# Editing a nanobody against an MmcQ/YjbR family protein

The target is an MmcQ/YjbR family DNA-binding protein from *Corynebacterium*.

Target sequence: MMDGSGIYAVARQRAGEMLGSQAQRPFGPDWEVFKVCGKVFLLLTAVTGQEQMIVKADPEDGQALRQQYPFIVPGYHMNKKHWVSVYPHGELQQQLIEELVTDSYRLVVEKLPRAQRPIYPEVLR

Starting nanobody, numbered sequentially along its chain: QVQLVESGGGLVQAGGSLRLSCAASGFTDSDYWLYWYRQAPGKEREWVAAINIEDGKTEYADSVKGRFTISRDNAKNTVYLQMNSLKPEDTAVYYCYVLQDSVYWGQGTQVTVSA

A model of the two together, with the target as the first chain:
Amino acid sequence: MMDGSGIYAVARQRAGEMLGSQAQRPFGPDWEVFKVCGKVFLLLTAVTGQEQMIVKADPEDGQALRQQYPFIVPGYHMNKKHWVSVYPHGELQQQLIEELVTDSYRLVVEKLPRAQRPIYPEVLR
Amino acid sequence: QVQLVESGGGLVQAGGSLRLSCAASGFTDSDYWLYWYRQAPGKEREWVAAINIEDGKTEYADSVKGRFTISRDNAKNTVYLQMNSLKPEDTAVYYCYVLQDSVYWGQGTQVTVSA
Repeated sequence: MMDGSGIYAVARQRAGEMLGSQAQRPFGPDWEVFKVCGKVFLLLTAVTGQEQMIVKADPEDGQALRQQYPFIVPGYHMNKKHWVSVYPHGELQQQLIEELVTDSYRLVVEKLPRAQRPIYPEVLR
Repeated sequence: QVQLVESGGGLVQAGGSLRLSCAASGFTDSDYWLYWYRQAPGKEREWVAAINIEDGKTEYADSVKGRFTISRDNAKNTVYLQMNSLKPEDTAVYYCYVLQDSVYWGQGTQVTVSA
């Protein structure tokens, strides 16, 4: 039961709870980009005519998500192997949005230098 | 590492043409988009055009459709922005950008269109 305004509200709230998360609009007003330590983990845009969130996913998980859900497709303007786009849909639940945002954040943080791992952002708990 | 270097800016009269270049190096995966943005004095940055390096698919802002053409030369790792029928409102610093795992941008090149 998730519409376009709901996907943005949930995604922004979850991303804002992630420690070190910063929102920017590096491509003007049509794109909102969330970063941690300078690396992107969430994008929000409606330039395709409908609201969407774009998140990083493990390639095998991303492929499985795209096969399971018609509203999950390869990431718009992002590397299609590593990113997915999620569109509003009646079957899209808040918990899935939150899980996808959190998983994307974790994937990005896990690629940080190992020396930084003992001091994890609180949101990874 | 990733580097973006713009060139080709300058002074031109209204109705004239310029070709901007963005030399892009340090990328190992060709499935990415390169963007041109511009920023006029006292205004927010404005998206102009985009191209996917791998397949050549292009997108344009409404304000430049029919006047600007974005293209790539894979052999030179260079993206071009051909700007025709230039207007004074096209005056800006033009930036190329790449969005991958981070945001990468160049220093910009000045384009000035005189009446």

All structures and effects on binding described here are computed predictions, not measurements.

## D29->E

The binder's D29, in CDR1, hydrogen-bonds to the target's N79. What happens when this acid grows by one carbon?

Predicted binding is essentially unchanged, and the starting design remains the incumbent, the best so far. E29 makes the same hydrogen bond, so either length seems able to reach N79.

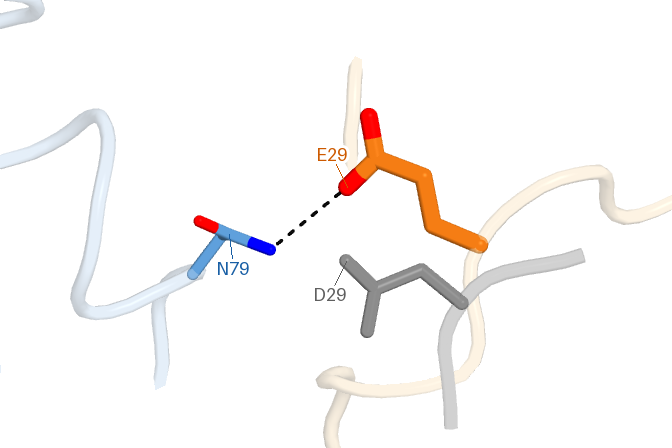
D29->E beside target N79, with the old side chain in gray, the new one in orange and target residues in blue. Each close-up shows one of several predicted models, with close polar atoms joined by dashes; the text follows the consensus of the predictions, so the two can differ.

## Q100->V

In CDR3, Q100 only grazes the target's M78 and W83. Does a valine here make any difference?

The replacement is predicted to boost binding and is carried forward. V100 is just as peripheral, but its neighbor L99 gains contact with target V40. The branched valine may help indirectly, by shaping the loop.

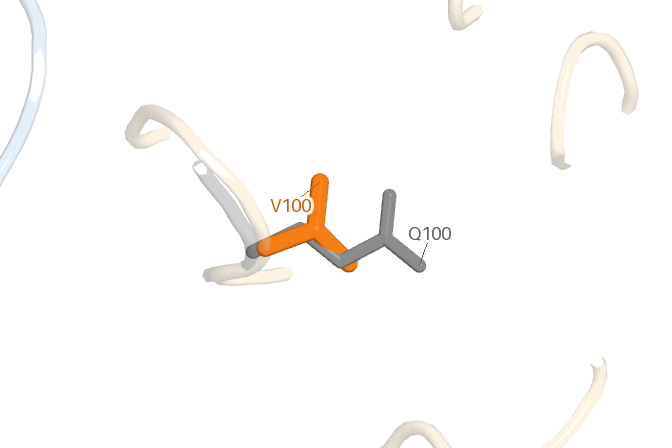
Q100->V, with no target residue near enough to be drawn.

## E59->A

E59 in CDR2 hydrogen-bonds to target Y76 and H77 and rests against the latter. How does alanine fare in its place?

This candidate is a far poorer predicted binder. It has no reliable modelled position on the target, plausibly because a methyl group can supply neither hydrogen bond.

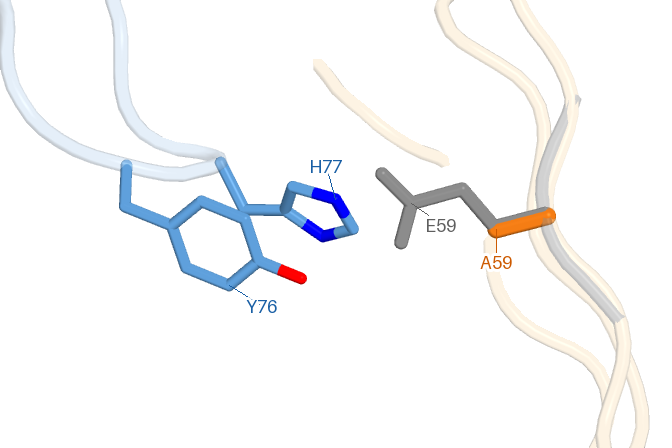
E59->A laid onto the incumbent's pose, with target Y76 and H77.

## W33->F and Y35->R

The CDR1 residues W33 and Y35 both lie against target H77, and Y35 also hydrogen-bonds to it. What follows from a smaller ring at 33 and an arginine at 35?

The predicted effect is negative, so neither is kept. Both new residues still touch H77, and R35 retains the hydrogen bond while reaching target W31. These contacts do not explain the decline, and either replacement could be responsible.

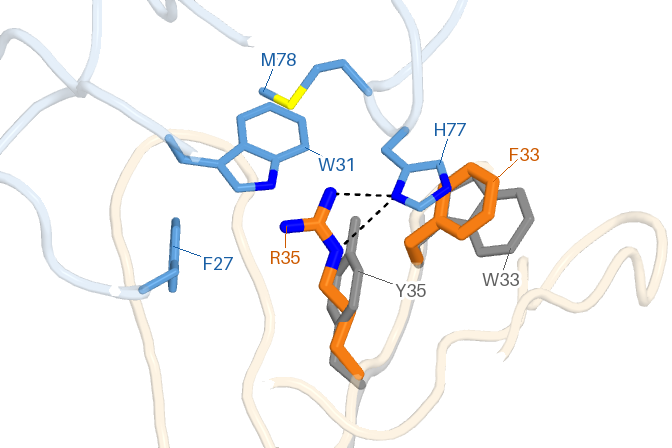
W33->F and Y35->R among target F27, W31, H77 and M78.

## D29->A and W33->E

The binder's D29 bonds to target N79, while its W33 leans on target H77. What if the first loses its acid and the second becomes one?

The pair is predicted to weaken binding greatly, and the candidate cannot be placed with confidence. Giving up a hydrogen bond and a broad aromatic surface together may be too costly, though their shares cannot be separated.

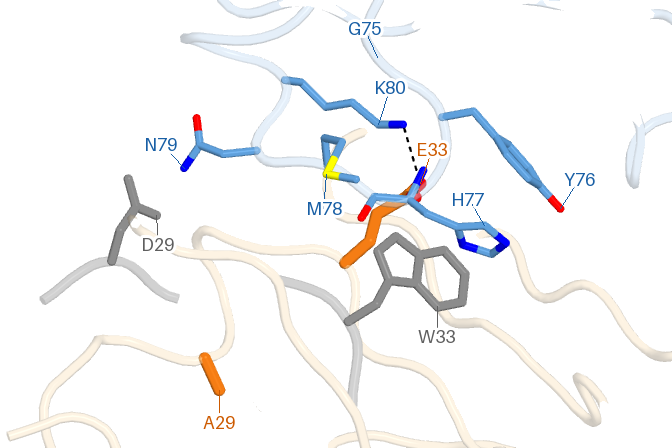
D29->A and W33->E beside the target stretch from G75 to K80.

## E59->L and V100->L

E59 of the binder hydrogen-bonds to target Y76 and H77, whereas V100 merely brushes target M78 and W83. How does leucine suit these two positions?

The predicted effect is strongly negative, with no dependable bound arrangement. Leucine, like alanine, cannot make the side-chain hydrogen bonds of E59, which could be explanation enough. The effect of L100 itself remains unknown.

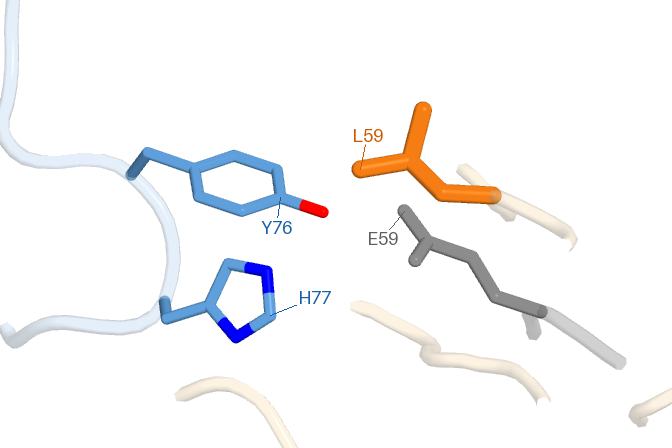
E59->L with target Y76 and H77.

## D101->W

In CDR3, D101 lies against target K39 and forms a salt bridge with it, while its backbone hydrogen-bonds to that of target V40. What does a tryptophan do here?

It is predicted to diminish binding sharply, and its contacts are uncertain. The replacement removes the charge that pairs with K39, and its bulk may also disturb the backbone pairing with this target strand.

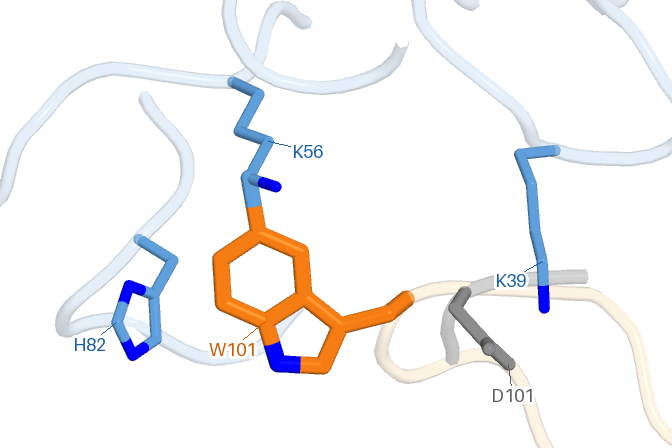
D101->W with target K39, K56 and H82.

## Y35->V

The binder's Y35 offers target H77 both packing and a hydrogen bond. What is the effect of a small, nonpolar valine?

The predicted effect is neutral, and the incumbent keeps Y35. V35 hardly reaches H77, but contacts appear elsewhere: binder W33 meets target M78, binder E44 meets target P29, and binder D55 forms a salt bridge with target K80. These may offset the loss, and the tyrosine ring appears dispensable.

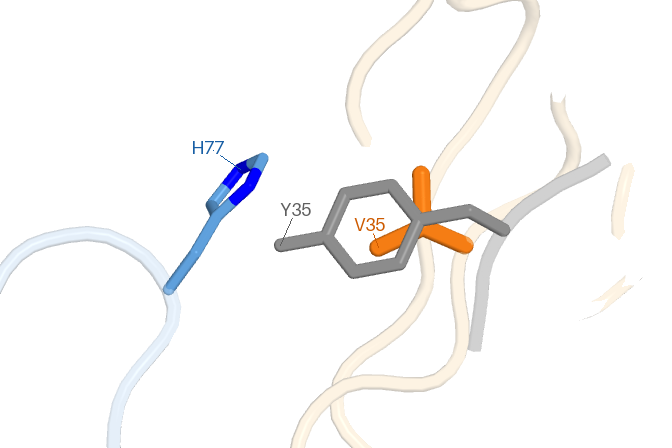
Y35->V beside target H77.

## S102->G

S102 in CDR3 hydrogen-bonds to the backbone of target G38. What comes of removing its side chain?

Glycine makes this a much poorer predicted binder. G102 loses the bond and only skims target G38 and V40. Glycine also frees the backbone, so it may loosen the loop right beside the binder's D101.

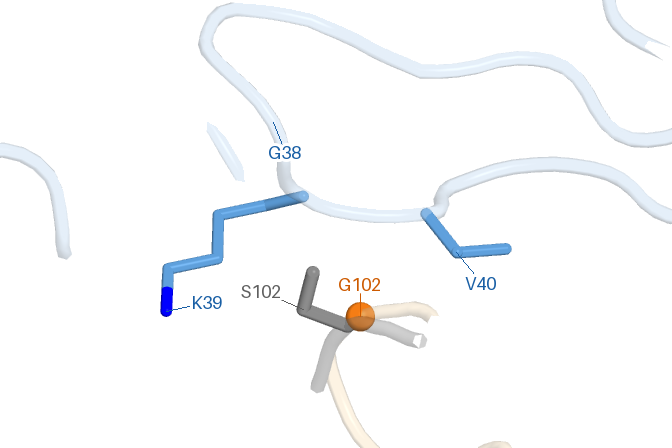
S102->G with target G38, K39 and V40.

## D31->N

D31 in CDR1 sits against target N79, hydrogen-bonds to it through the backbone, and engages target K80 with a salt bridge and a bond to its backbone. How does asparagine, similar in shape but neutral, compare?

It is predicted to weaken binding severely, leaving no trustworthy model of the complex. Since the shape changes so little, the lost charge opposite K80 is the likely cause.

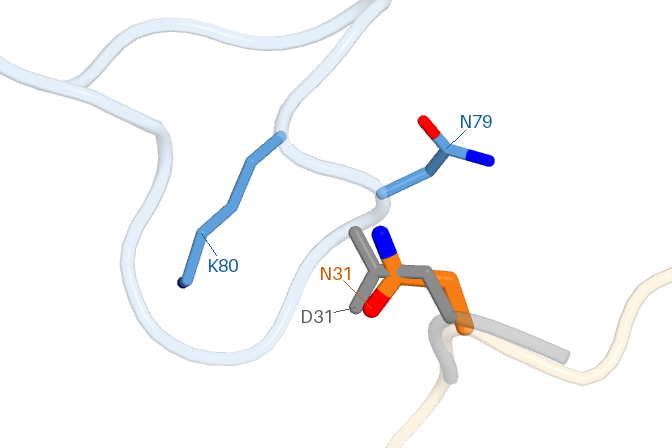
D31->N beside target N79 and K80.

## Y35->Q

The incumbent still carries Y35, which presses on target H77 and hydrogen-bonds to it. What does glutamine bring?

This candidate is a far better predicted binder and becomes the incumbent, carrying Q35 and V100. Q35 keeps the hydrogen bond without the ring's packing. Valine shed both bulk and bond for no net change, while the long, charged arginine kept the bond in a poorer double replacement. A slim, neutral, polar side chain therefore seems to suit H77.

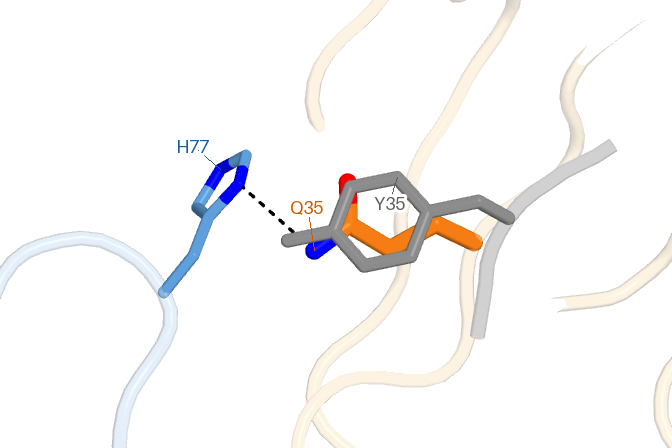
Y35->Q beside target H77.

## S102->H

The small hydroxyl of binder S102 bonds to the backbone of target G38. How does a larger polar residue, histidine, perform?

The replacement is predicted to diminish binding and is dropped. H102 settles against target K39 and gives up the bond to G38. A ring may be an awkward fit so close to the target's backbone.

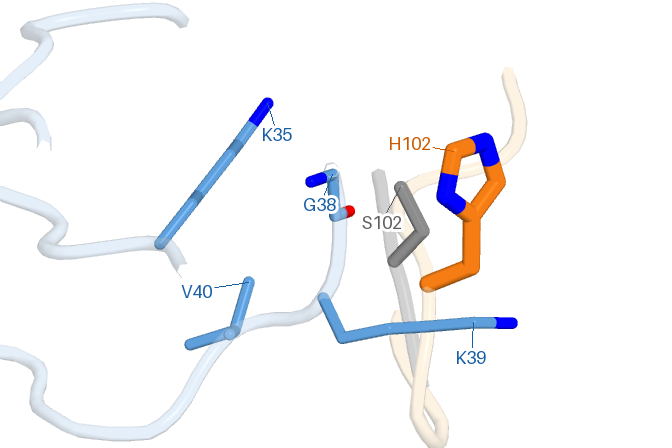
S102->H with target K35, G38, K39 and V40.

## S102->A and V103->I

In the incumbent, S102 bonds to target G38 and V103 touches target F27. What happens when the first loses its hydroxyl and the second gains a carbon?

Together they are predicted to strengthen binding, and both join the incumbent. A102 makes only faint contact with target G38, K39 and V40, while I103 covers target P26 as well as F27. The wider hydrophobic contact may help, but neither replacement is tested alone. The bond to G38 is evidently not essential, which suggests that glycine's flexibility and histidine's size counted against them.

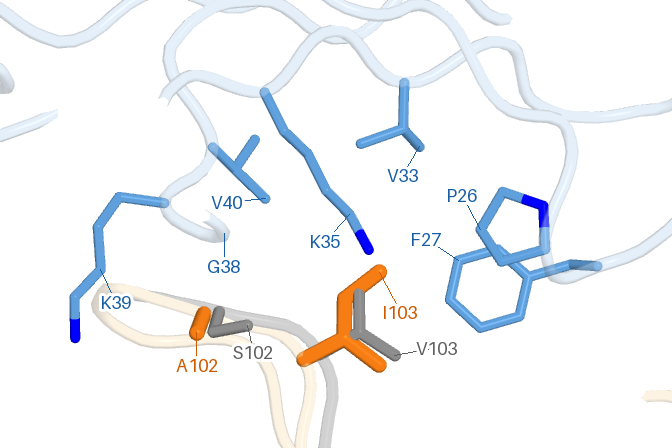
S102->A and V103->I with target P26, F27, V33, K35, G38, K39 and V40.

## W33->S and N52->Q

The binder's W33 rests on target H77, and N52 in CDR2 is just within reach of target K80. What results from shrinking one and lengthening the other?

The predicted effect is large and negative. S33 still meets H77, and Q52 lightly touches target M78 and K80. However, binder D31 and D55 both lose their salt bridges to K80, and binder E59 no longer nestles against H77. The tryptophan may brace this region, or the glutamine may disrupt it.

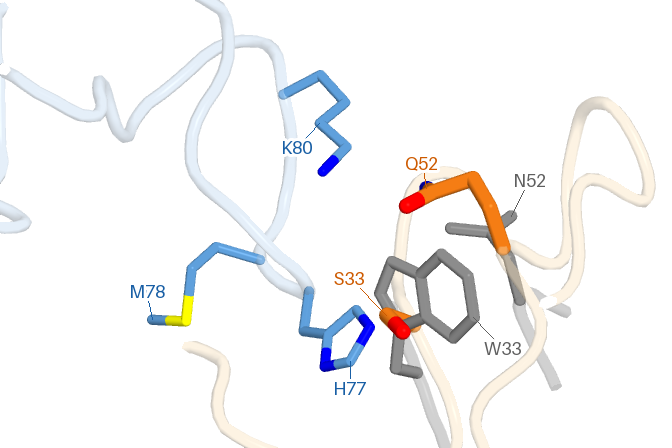
W33->S and N52->Q with target H77, M78 and K80.

## D31->N in the current incumbent

Binder D31 still holds target N79 and K80 as before. With Q35, A102 and I103 now present, how does asparagine fare?

Again the candidate is a far poorer predicted binder, but this time its contacts can be read. N31 preserves the interactions with N79 and loses both links to K80, supporting the inference that this position needs a negative charge.

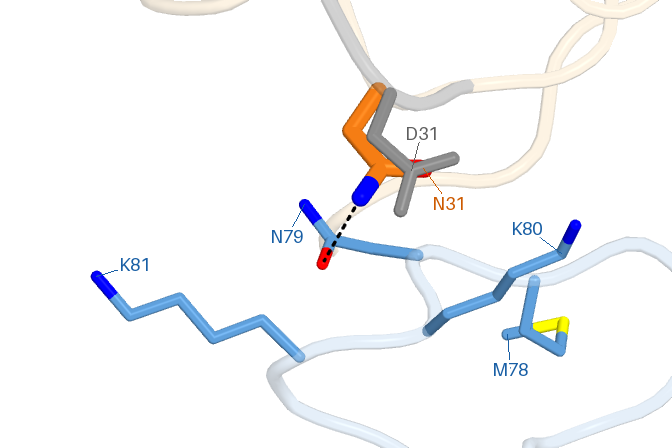
D31->N with target M78, N79, K80 and K81.

## E59->A and V100->E

The binder's E59 now lies against both target Y76 and H77 and hydrogen-bonds to each, while V100 grazes target W83. What if glutamate leaves position 59 and appears at 100?

The combination is predicted to weaken binding, so the incumbent stands. A59 scarcely reaches H77, and E100 stays on the fringe of target M78 and W83. Binder W33 and I103 gain contacts with target M78 and K35, respectively, but binder Q35 loses its bond to H77. The loss of polar partners around H77 probably outweighs those gains, in line with E59->A alone.

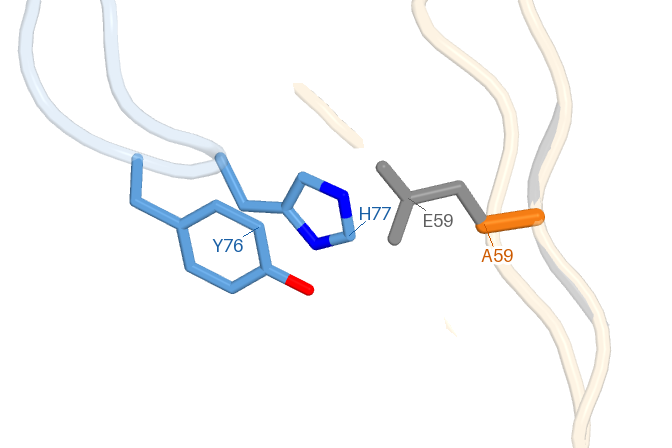
E59->A with target Y76 and H77.

## The resulting design and what the target favors

The best design carries Y35->Q, Q100->V, S102->A and V103->I. It is a far better predicted binder than the start, and its interface is modelled with confidence.

Final sequence: QVQLVESGGGLVQAGGSLRLSCAASGFTDSDYWLQWYRQAPGKEREWVAAINIEDGKTEYADSVKGRFTISRDNAKNTVYLQMNSLKPEDTAVYYCYVLVDAIYWGQGTQVTVSA

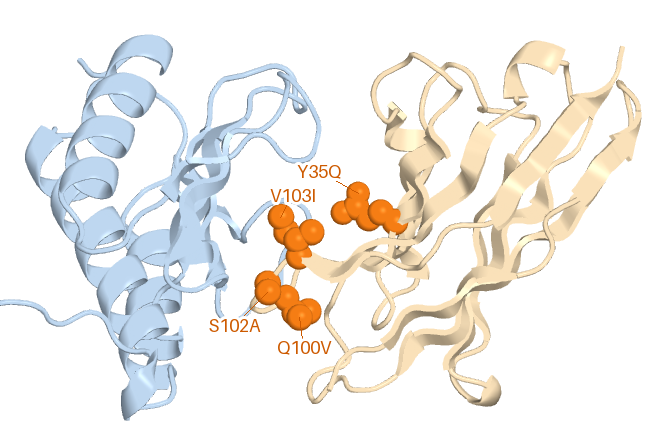
The whole final complex, with the target in pale blue, the binder in pale orange and the side chains that differ from the start as orange spheres.

Along the target loop from Y76 to K80, the predictions favor a largely polar set of partners. On the binder, that means glutamine at 35 and glutamate at 59 to hydrogen-bond to H77, with W33 alongside. It also means aspartates at 31 and 55 opposite K80, and either acid at 29 for N79.

At the target's strands, they favor binder D101 paired with K39 and V40, and hydrophobic L99 against V40, L43 and M78, with valine at 100 and a small alanine or serine at 102. Target F27 draws nonpolar and aromatic surface from binder Y37, Y97, W105 and I103, the last also covering target P26.

The predictions argue against removing the binder's acids at 31, 59 or 101, and against glycine or histidine at 102. Replacing W33 also looks risky, although every candidate that does so carries a second replacement.